Fitting a nanobody to a TipAS domain

A tryptophan, with its broad, flat ring, sits on a helix among charged residues in our target, a bacterial TipAS antibiotic-recognition domain-containing protein. Nearby lie a loop with two prolines and the tail of the chain.

The target sequence: MPMAKRRRQPRRPREKSPTVSYTDPQGNVLELRERLSAATIAKIGEPPASHAASLEDAWARREEALFERLAVSWEISGLPLDDQKMLLGRYRMAAPDERAWVRRTIAEHLERHIPELT

The starting binder, a nanobody: QVQLVESGGGMVQPGGSLRLSCAASGFTSSITFMSWVRRAPGKGPEWVSTINVKLGATNYADSVKGRFTISRDNAKNTLYLQMNSLKPEDTALYYCAANRITSPLYHWGQGTQVTVSS

Every structure and outcome here was computed, and none was measured in a lab. Numbering runs sequentially along each chain, without an antibody scheme, and CDR1 to CDR3 are the nanobody's binding loops. Each round made substitutions in the best design so far, the parent sequence.

Round 1 changed Phe33 to Val in CDR1 and Lys54 to Tyr in CDR2. The starting binder could not be placed reliably on the target, so its contacts were unknown. Versus the parent sequence, the variant was predicted to bind worse. It had no dependable placement either, leaving the cause open.

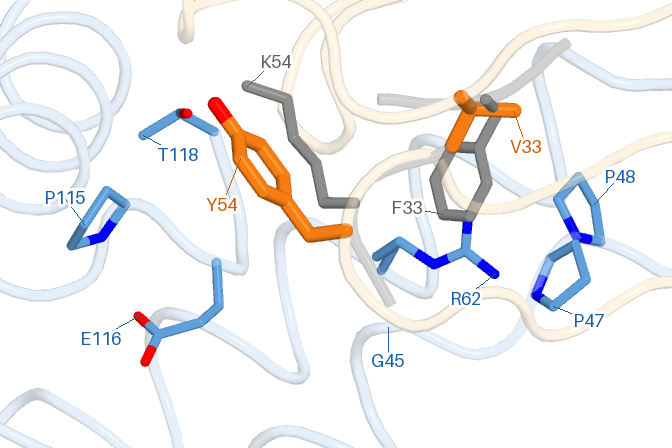
Phe33 to Val and Lys54 to Tyr, with old side chains gray, new ones orange, and target residues including Pro47, Arg62 and Glu116 blue. Only one of the repeated predictions is pictured each time, with dashes for its possible hydrogen bonds; the description keeps to bonds found in a majority of the models.

Round 2 tried Ala57 to Val in CDR2, with Ile101 to Leu and Thr102 to Ser in CDR3. For this variant, the predicted strength of binding shrank. The changes were chemically modest, and no trustworthy contacts emerged to explain the loss.

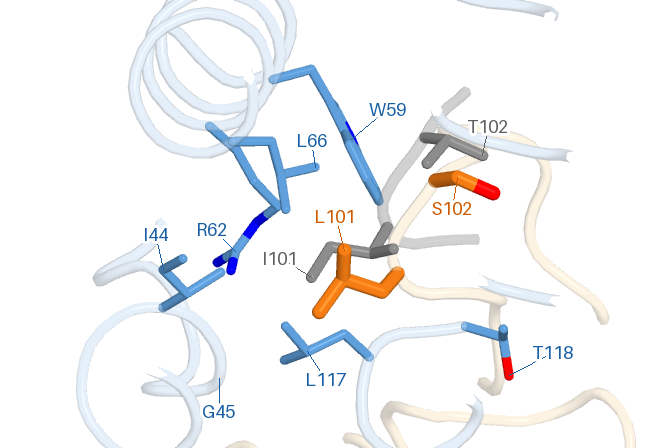
Ile101 to Leu and Thr102 to Ser, with target Ile44, Arg62, Leu66 and Leu117.

Round 3 shortened a CDR2 side chain, changing binder Leu55 to Val. In terms of predicted binding, this made the nanobody inferior to the parent sequence. Its position stayed uncertain, as did the reason.

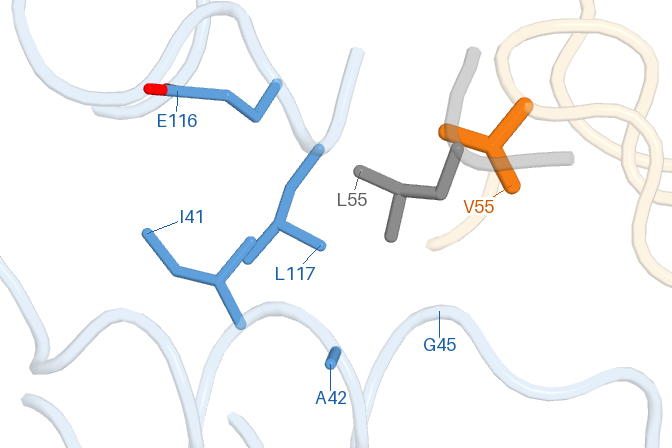
Binder Leu55 to Val, with target Ile41, Ala42 and Glu116.

Round 4 changed Pro104 to Ser in CDR3. This likely left complex formation about the same, and the parent sequence stayed. The variant could be placed, however, with Ser104 against the target's tryptophan, Trp59. Removing proline's backbone constraint may have let the loop settle.

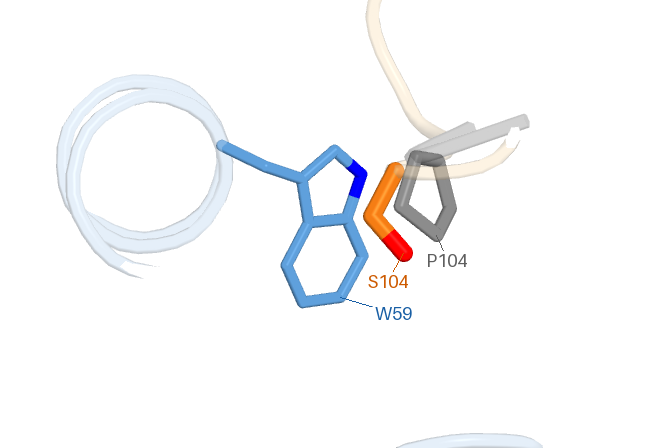
Pro104 to Ser, with target Trp59.

Round 5 put three aromatic rings into the binder's CDR2: Thr50 to Trp, Lys54 to Tyr and Leu55 to His. Predicted binding worsened. Without a reliable arrangement of the two proteins, no ring could be singled out.

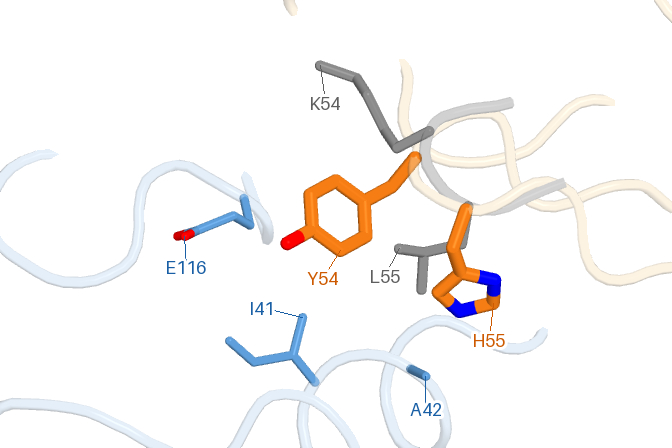
Binder Leu55 to His and Lys54 to Tyr, with target Ile41, Ala42 and Glu116, the old binder laid onto the new pose.

Round 6 changed Ser30 to Arg in CDR1, still on the starting sequence. Versus that parent, it was predicted to bind better. The binder now had a defined position, with Arg30 lying against target Glu111 and forming a salt bridge to it. A long, positive side chain could plausibly reach an acid that serine could not. This became the parent sequence.

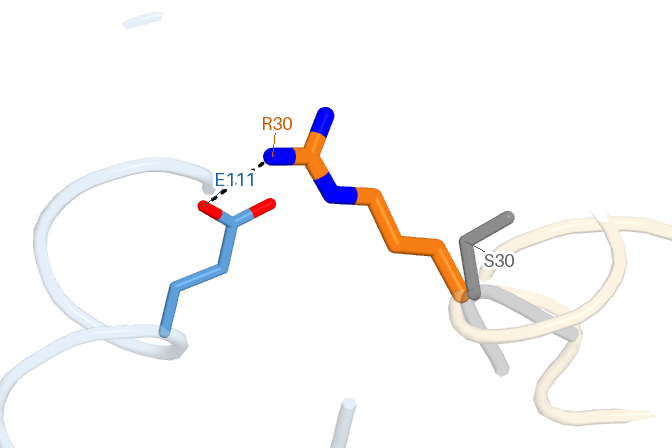
Ser30 to Arg, with target Glu111.

Round 7 combined Arg30 to Gln, Phe33 to Tyr and Leu55 to Asp in the binder. Arg30 had paired with target Glu111, Phe33 had rested on target Gly45, Pro47 and Arg62, and Leu55 had grazed several residues, including target Glu116. For this variant, predicted binding strength shrank sharply, and the defined position vanished. Possible causes included the lost positive charge and a new acid near Glu116.

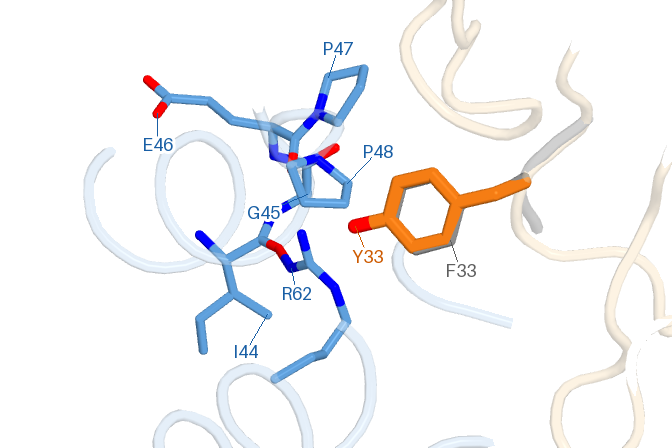
Phe33 to Tyr laid onto the parent's pose, with target Gly45, Pro47 and Arg62.

Round 8 paired Arg30 to Gln with Phe33 to Ile, revisiting the residues facing target Glu111 and Pro47. In modelled binding, this made the nanobody far inferior to the parent sequence. No reliable placement remained, perhaps because a salt bridge and a flat packing surface went together.

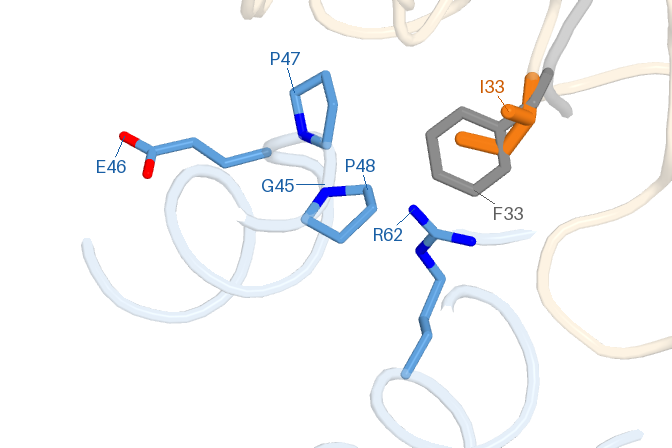
Phe33 to Ile, with target Gly45, Pro47 and Arg62.

Round 9 tried Phe33 to Ile, Arg100 to Tyr and Pro104 to Lys. Phe33 had faced the target's proline loop, while in CDR3 Pro104 had leaned on target Trp59 and Arg100 had skimmed it. The set was predicted to strongly disfavor complex formation. The binder could no longer be placed, suggesting that Arg30 was insufficient to hold it.

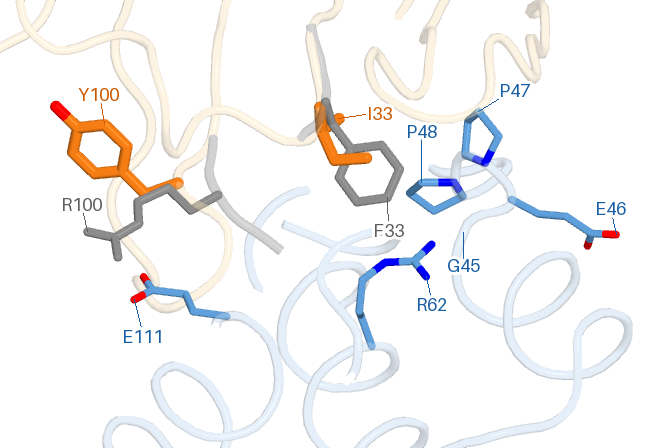
Phe33 to Ile and Arg100 to Tyr laid onto the parent's pose, with target Pro47, Arg62 and Glu111.

Round 10 changed Arg30 to Pro and Ile101 to Val. The arginine had bridged to target Glu111, and the isoleucine had pressed against target Arg62 and Leu117. Computed binding worsened greatly, with no dependable complex. Proline removed the charge and may have distorted CDR1, while valine offered less nonpolar surface.

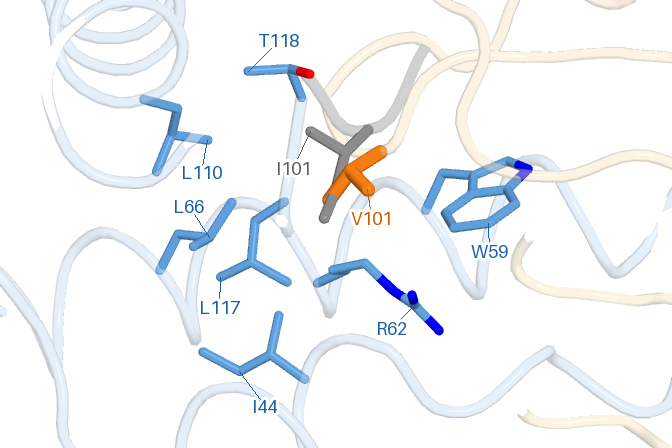
Ile101 to Val, with target Arg62, Leu66 and Leu117.

Round 11 changed binder Leu55 to Lys, Asn99 to Val and Pro104 to Ile. Leu55 had made only glancing contacts, Asn99 in CDR3 had brushed target Trp59, and Pro104 had sat against that ring. Versus the parent sequence, the variant was predicted to bind far worse. Its position was unresolved, so contacts offered no explanation.

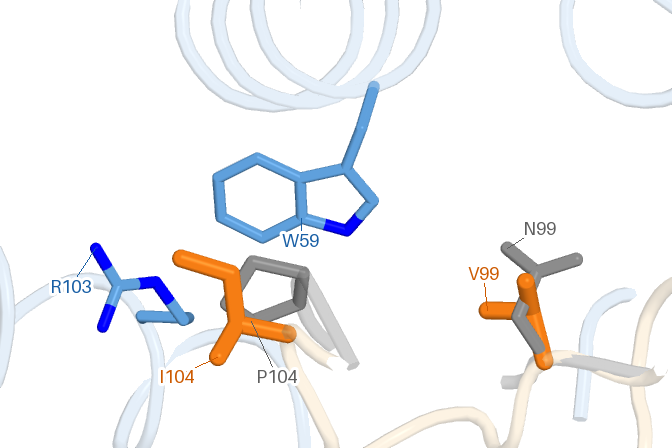
Pro104 to Ile and Asn99 to Val laid onto the parent's pose, with target Trp59 and Arg103.

Round 12 tried Phe33 to Arg and Ser103 to Leu. Phe33 had covered target Gly45, Pro47 and Arg62, and the backbone of Ser103 in CDR3 had hydrogen bonded to target Trp59. For this variant, expected binding strength fell steeply, and no clear placement survived. A positive charge beside target Arg62 may have been repelled, although the leucine could also have contributed.

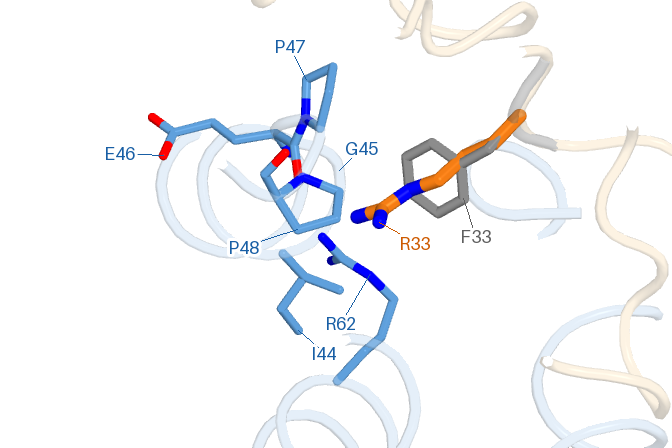
Phe33 to Arg laid onto the parent's pose, with target Gly45, Pro47 and Arg62.

Round 13 combined Arg30 to Ser, Ala57 to Pro and Leu105 to Arg. Arg30 had held target Glu111, Ala57 had touched target Pro47, and Leu105 in CDR3 had no consistent partner. In predicted binding, the result was inferior to the parent sequence. Pro57 still met Pro47, but Ser30 only grazed target Thr118 and Arg105 found no partner. Binder Asn59 lost its hydrogen bond to the Pro47 backbone, and binder Thr32 shifted its bond from the backbone of target Leu117 to that of Thr118. Losing the arginine at position 30 was a plausible cause.

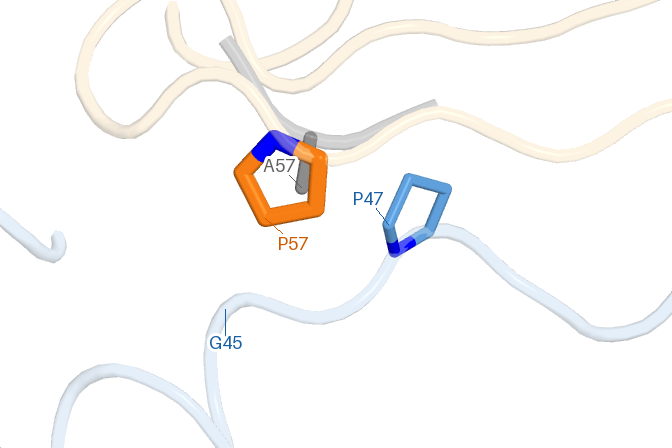
Ala57 to Pro, with target Gly45 and Pro47.

Round 14 tried Ala57 to Pro, Pro104 to Arg and Tyr106 to Lys, the latter two in CDR3. The old residues had rested on target Pro47, Trp59 and Leu55, respectively. Together the substitutions were predicted to favor complex formation, and all were carried forward. Binder Arg104 lay against target Trp59 and Ala60 while forming salt bridges with target Glu56 and Glu63. Pro57 made only light contacts, and Lys106 no steady ones.

Elsewhere, binder Phe33 and Thr50 reached Trp59, and framework Trp47 moved from target Ala49 to Leu55. Binder Arg30 lost its packing on Glu111, and Thr32 its bond to Leu117. Arg104 seemed the likeliest contributor, since its long stem and charged tip suit a ring flanked by acids, but it was never tested alone. Lysine there had accompanied a loss in round 9, though that variant also lacked Phe33.

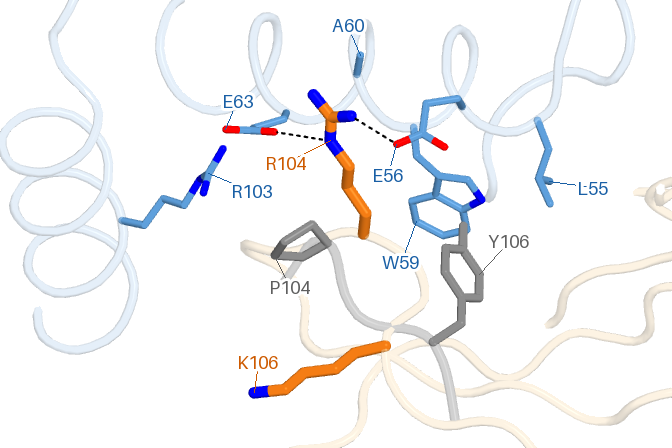
Pro104 to Arg and Tyr106 to Lys, with target Leu55, Glu56, Trp59 and Glu63.

Round 15 changed Phe33 to Tyr and Leu105 to Lys. In the new parent, Phe33 touched target Gly45, Pro47, Trp59 and Arg62, and Leu105 touched target Leu55 and Trp59. Predicted binding worsened greatly, and the placement became unreliable. The added hydroxyl may have crowded a snug site, or lysine may have been too polar for its neighbors.

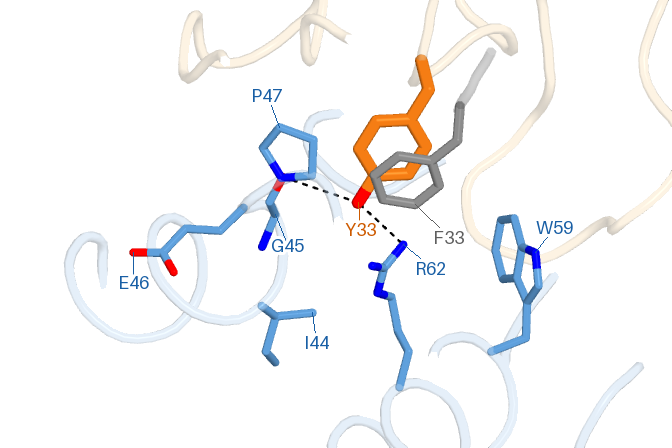
Phe33 to Tyr, with target Gly45, Pro47, Trp59 and Arg62.

Round 16 changed Val53 to Leu in CDR2 and Arg100 to Ser. Val53 had no regular contact, and Arg100 only brushed target Ala107 and Glu111. Versus the parent sequence, the pair was predicted to bind better, and both were kept. Neither new residue steadily touched the target, so the benefit was presumably indirect. Binder Trp47 regained target Ala49, Pro57 settled onto target Pro47, and Lys54 hydrogen bonded to the backbone of target Thr118, while Ile101 lost its packing on target Arg62.

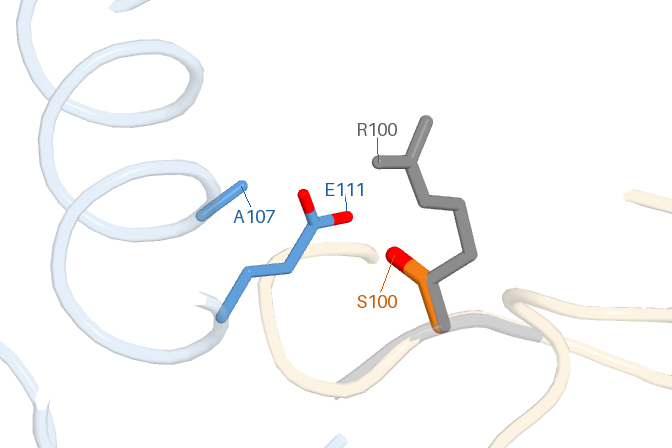
Arg100 to Ser, with target Ala107 and Glu111.

Round 17 tried Asn99 to Met, Arg104 to Leu and Leu105 to Tyr in the binder. All three had touched target Trp59, with Arg104 also bridging target Glu56 and Glu63. For this variant, computed binding strength shrank sharply. Met99 stayed on Trp59, but Leu104 moved to the target's Arg103 and Arg104, and Tyr105 had no stable partner. Binder Lys106 picked up Glu56 and Trp59, while Phe33 and Thr50 lost the ring. The interface had apparently rearranged, perhaps because leucine could not pair with the two acids.

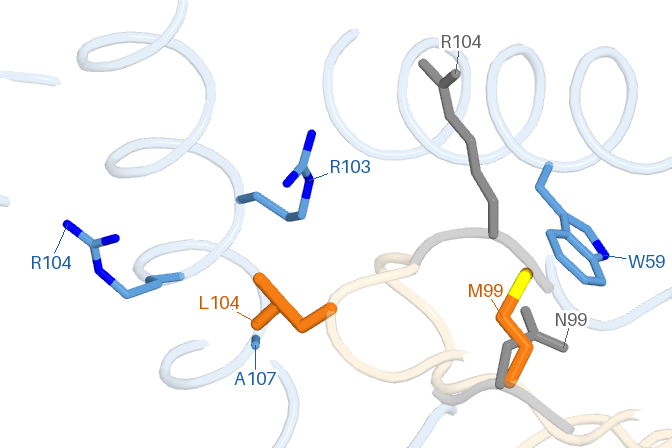
Binder Arg104 to Leu and Asn99 to Met, with target Trp59, Arg103 and Arg104, the old binder laid onto the new pose.

Round 18 changed Thr32 to Ser and Met34 to Arg in CDR1. Thr32 had lightly touched target Leu117 and Thr118, and Met34 had no lasting contact. In predicted binding, the variant was superior to the parent sequence, and it was kept. Ser32 nestled against Thr118 and hydrogen bonded to it, while Arg34 had no steady partner. Binder Arg30 traded its salt bridge for packing on target Glu111 and Thr118 and a hydrogen bond to the Leu117 backbone. Binder Phe33 lost target Arg62, and Thr50 lost target Trp59. The smaller serine may have let CDR1 fit the target's tail more closely, though an indirect effect of Arg34 remained possible.

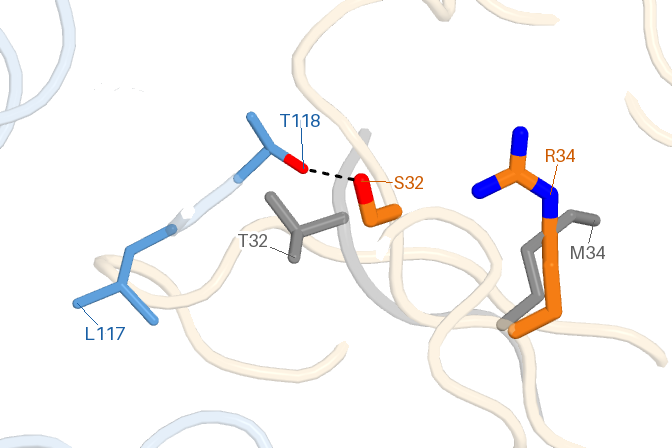
Thr32 to Ser and Met34 to Arg, with target Leu117 and Thr118.

That design was the best overall, with a confidently modelled interface and far better predicted binding than the start. It carried Ser30 to Arg, Thr32 to Ser, Met34 to Arg, Val53 to Leu, Ala57 to Pro, Arg100 to Ser, Pro104 to Arg and Tyr106 to Lys.

Its sequence: QVQLVESGGGMVQPGGSLRLSCAASGFTSRISFRSWVRRAPGKGPEWVSTINLKLGPTNYADSVKGRFTISRDNAKNTLYLQMNSLKPEDTALYYCAANSITSRLKHWGQGTQVTVSS

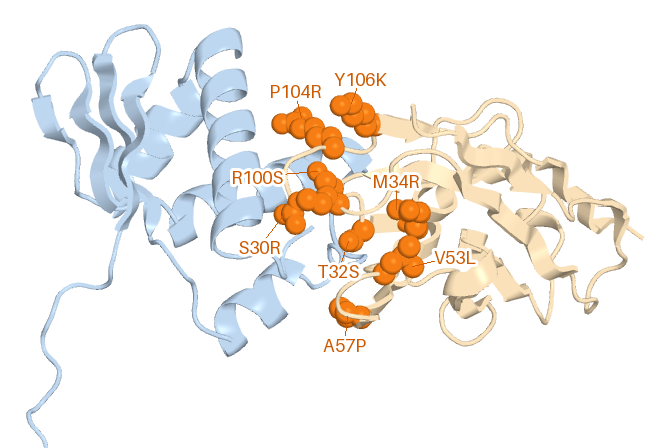
The final complex, with the target pale blue, the binder pale orange, and side chains that differ from the start as orange spheres.

The predictions favored a binder that engaged three parts of this target. On the helix bearing Trp59, they favored arginine at binder position 104, covering the ring and reaching both acids, with nonpolar binder residues Val37, Trp47 and Leu105 around target Leu55. At the loop around target Pro47, they favored phenylalanine at 33, supported by a compact residue at 57 and hydrogen bonds from binder Asn52 and Asn59 to the target backbone. Near target Glu111 and the tail, they favored arginine at 30, a small polar residue at 32, and isoleucine at 101 among target Ile44, Leu66 and Leu117.

The changes to avoid were replacing binder Phe33, giving up the arginine at 30 or 104, and putting a charge at 105. Every variant that did so was predicted to bind worse, although each carried other substitutions too. Among the gains, only Ser30 to Arg was isolated, so the others are best treated as combinations that the predictions favored.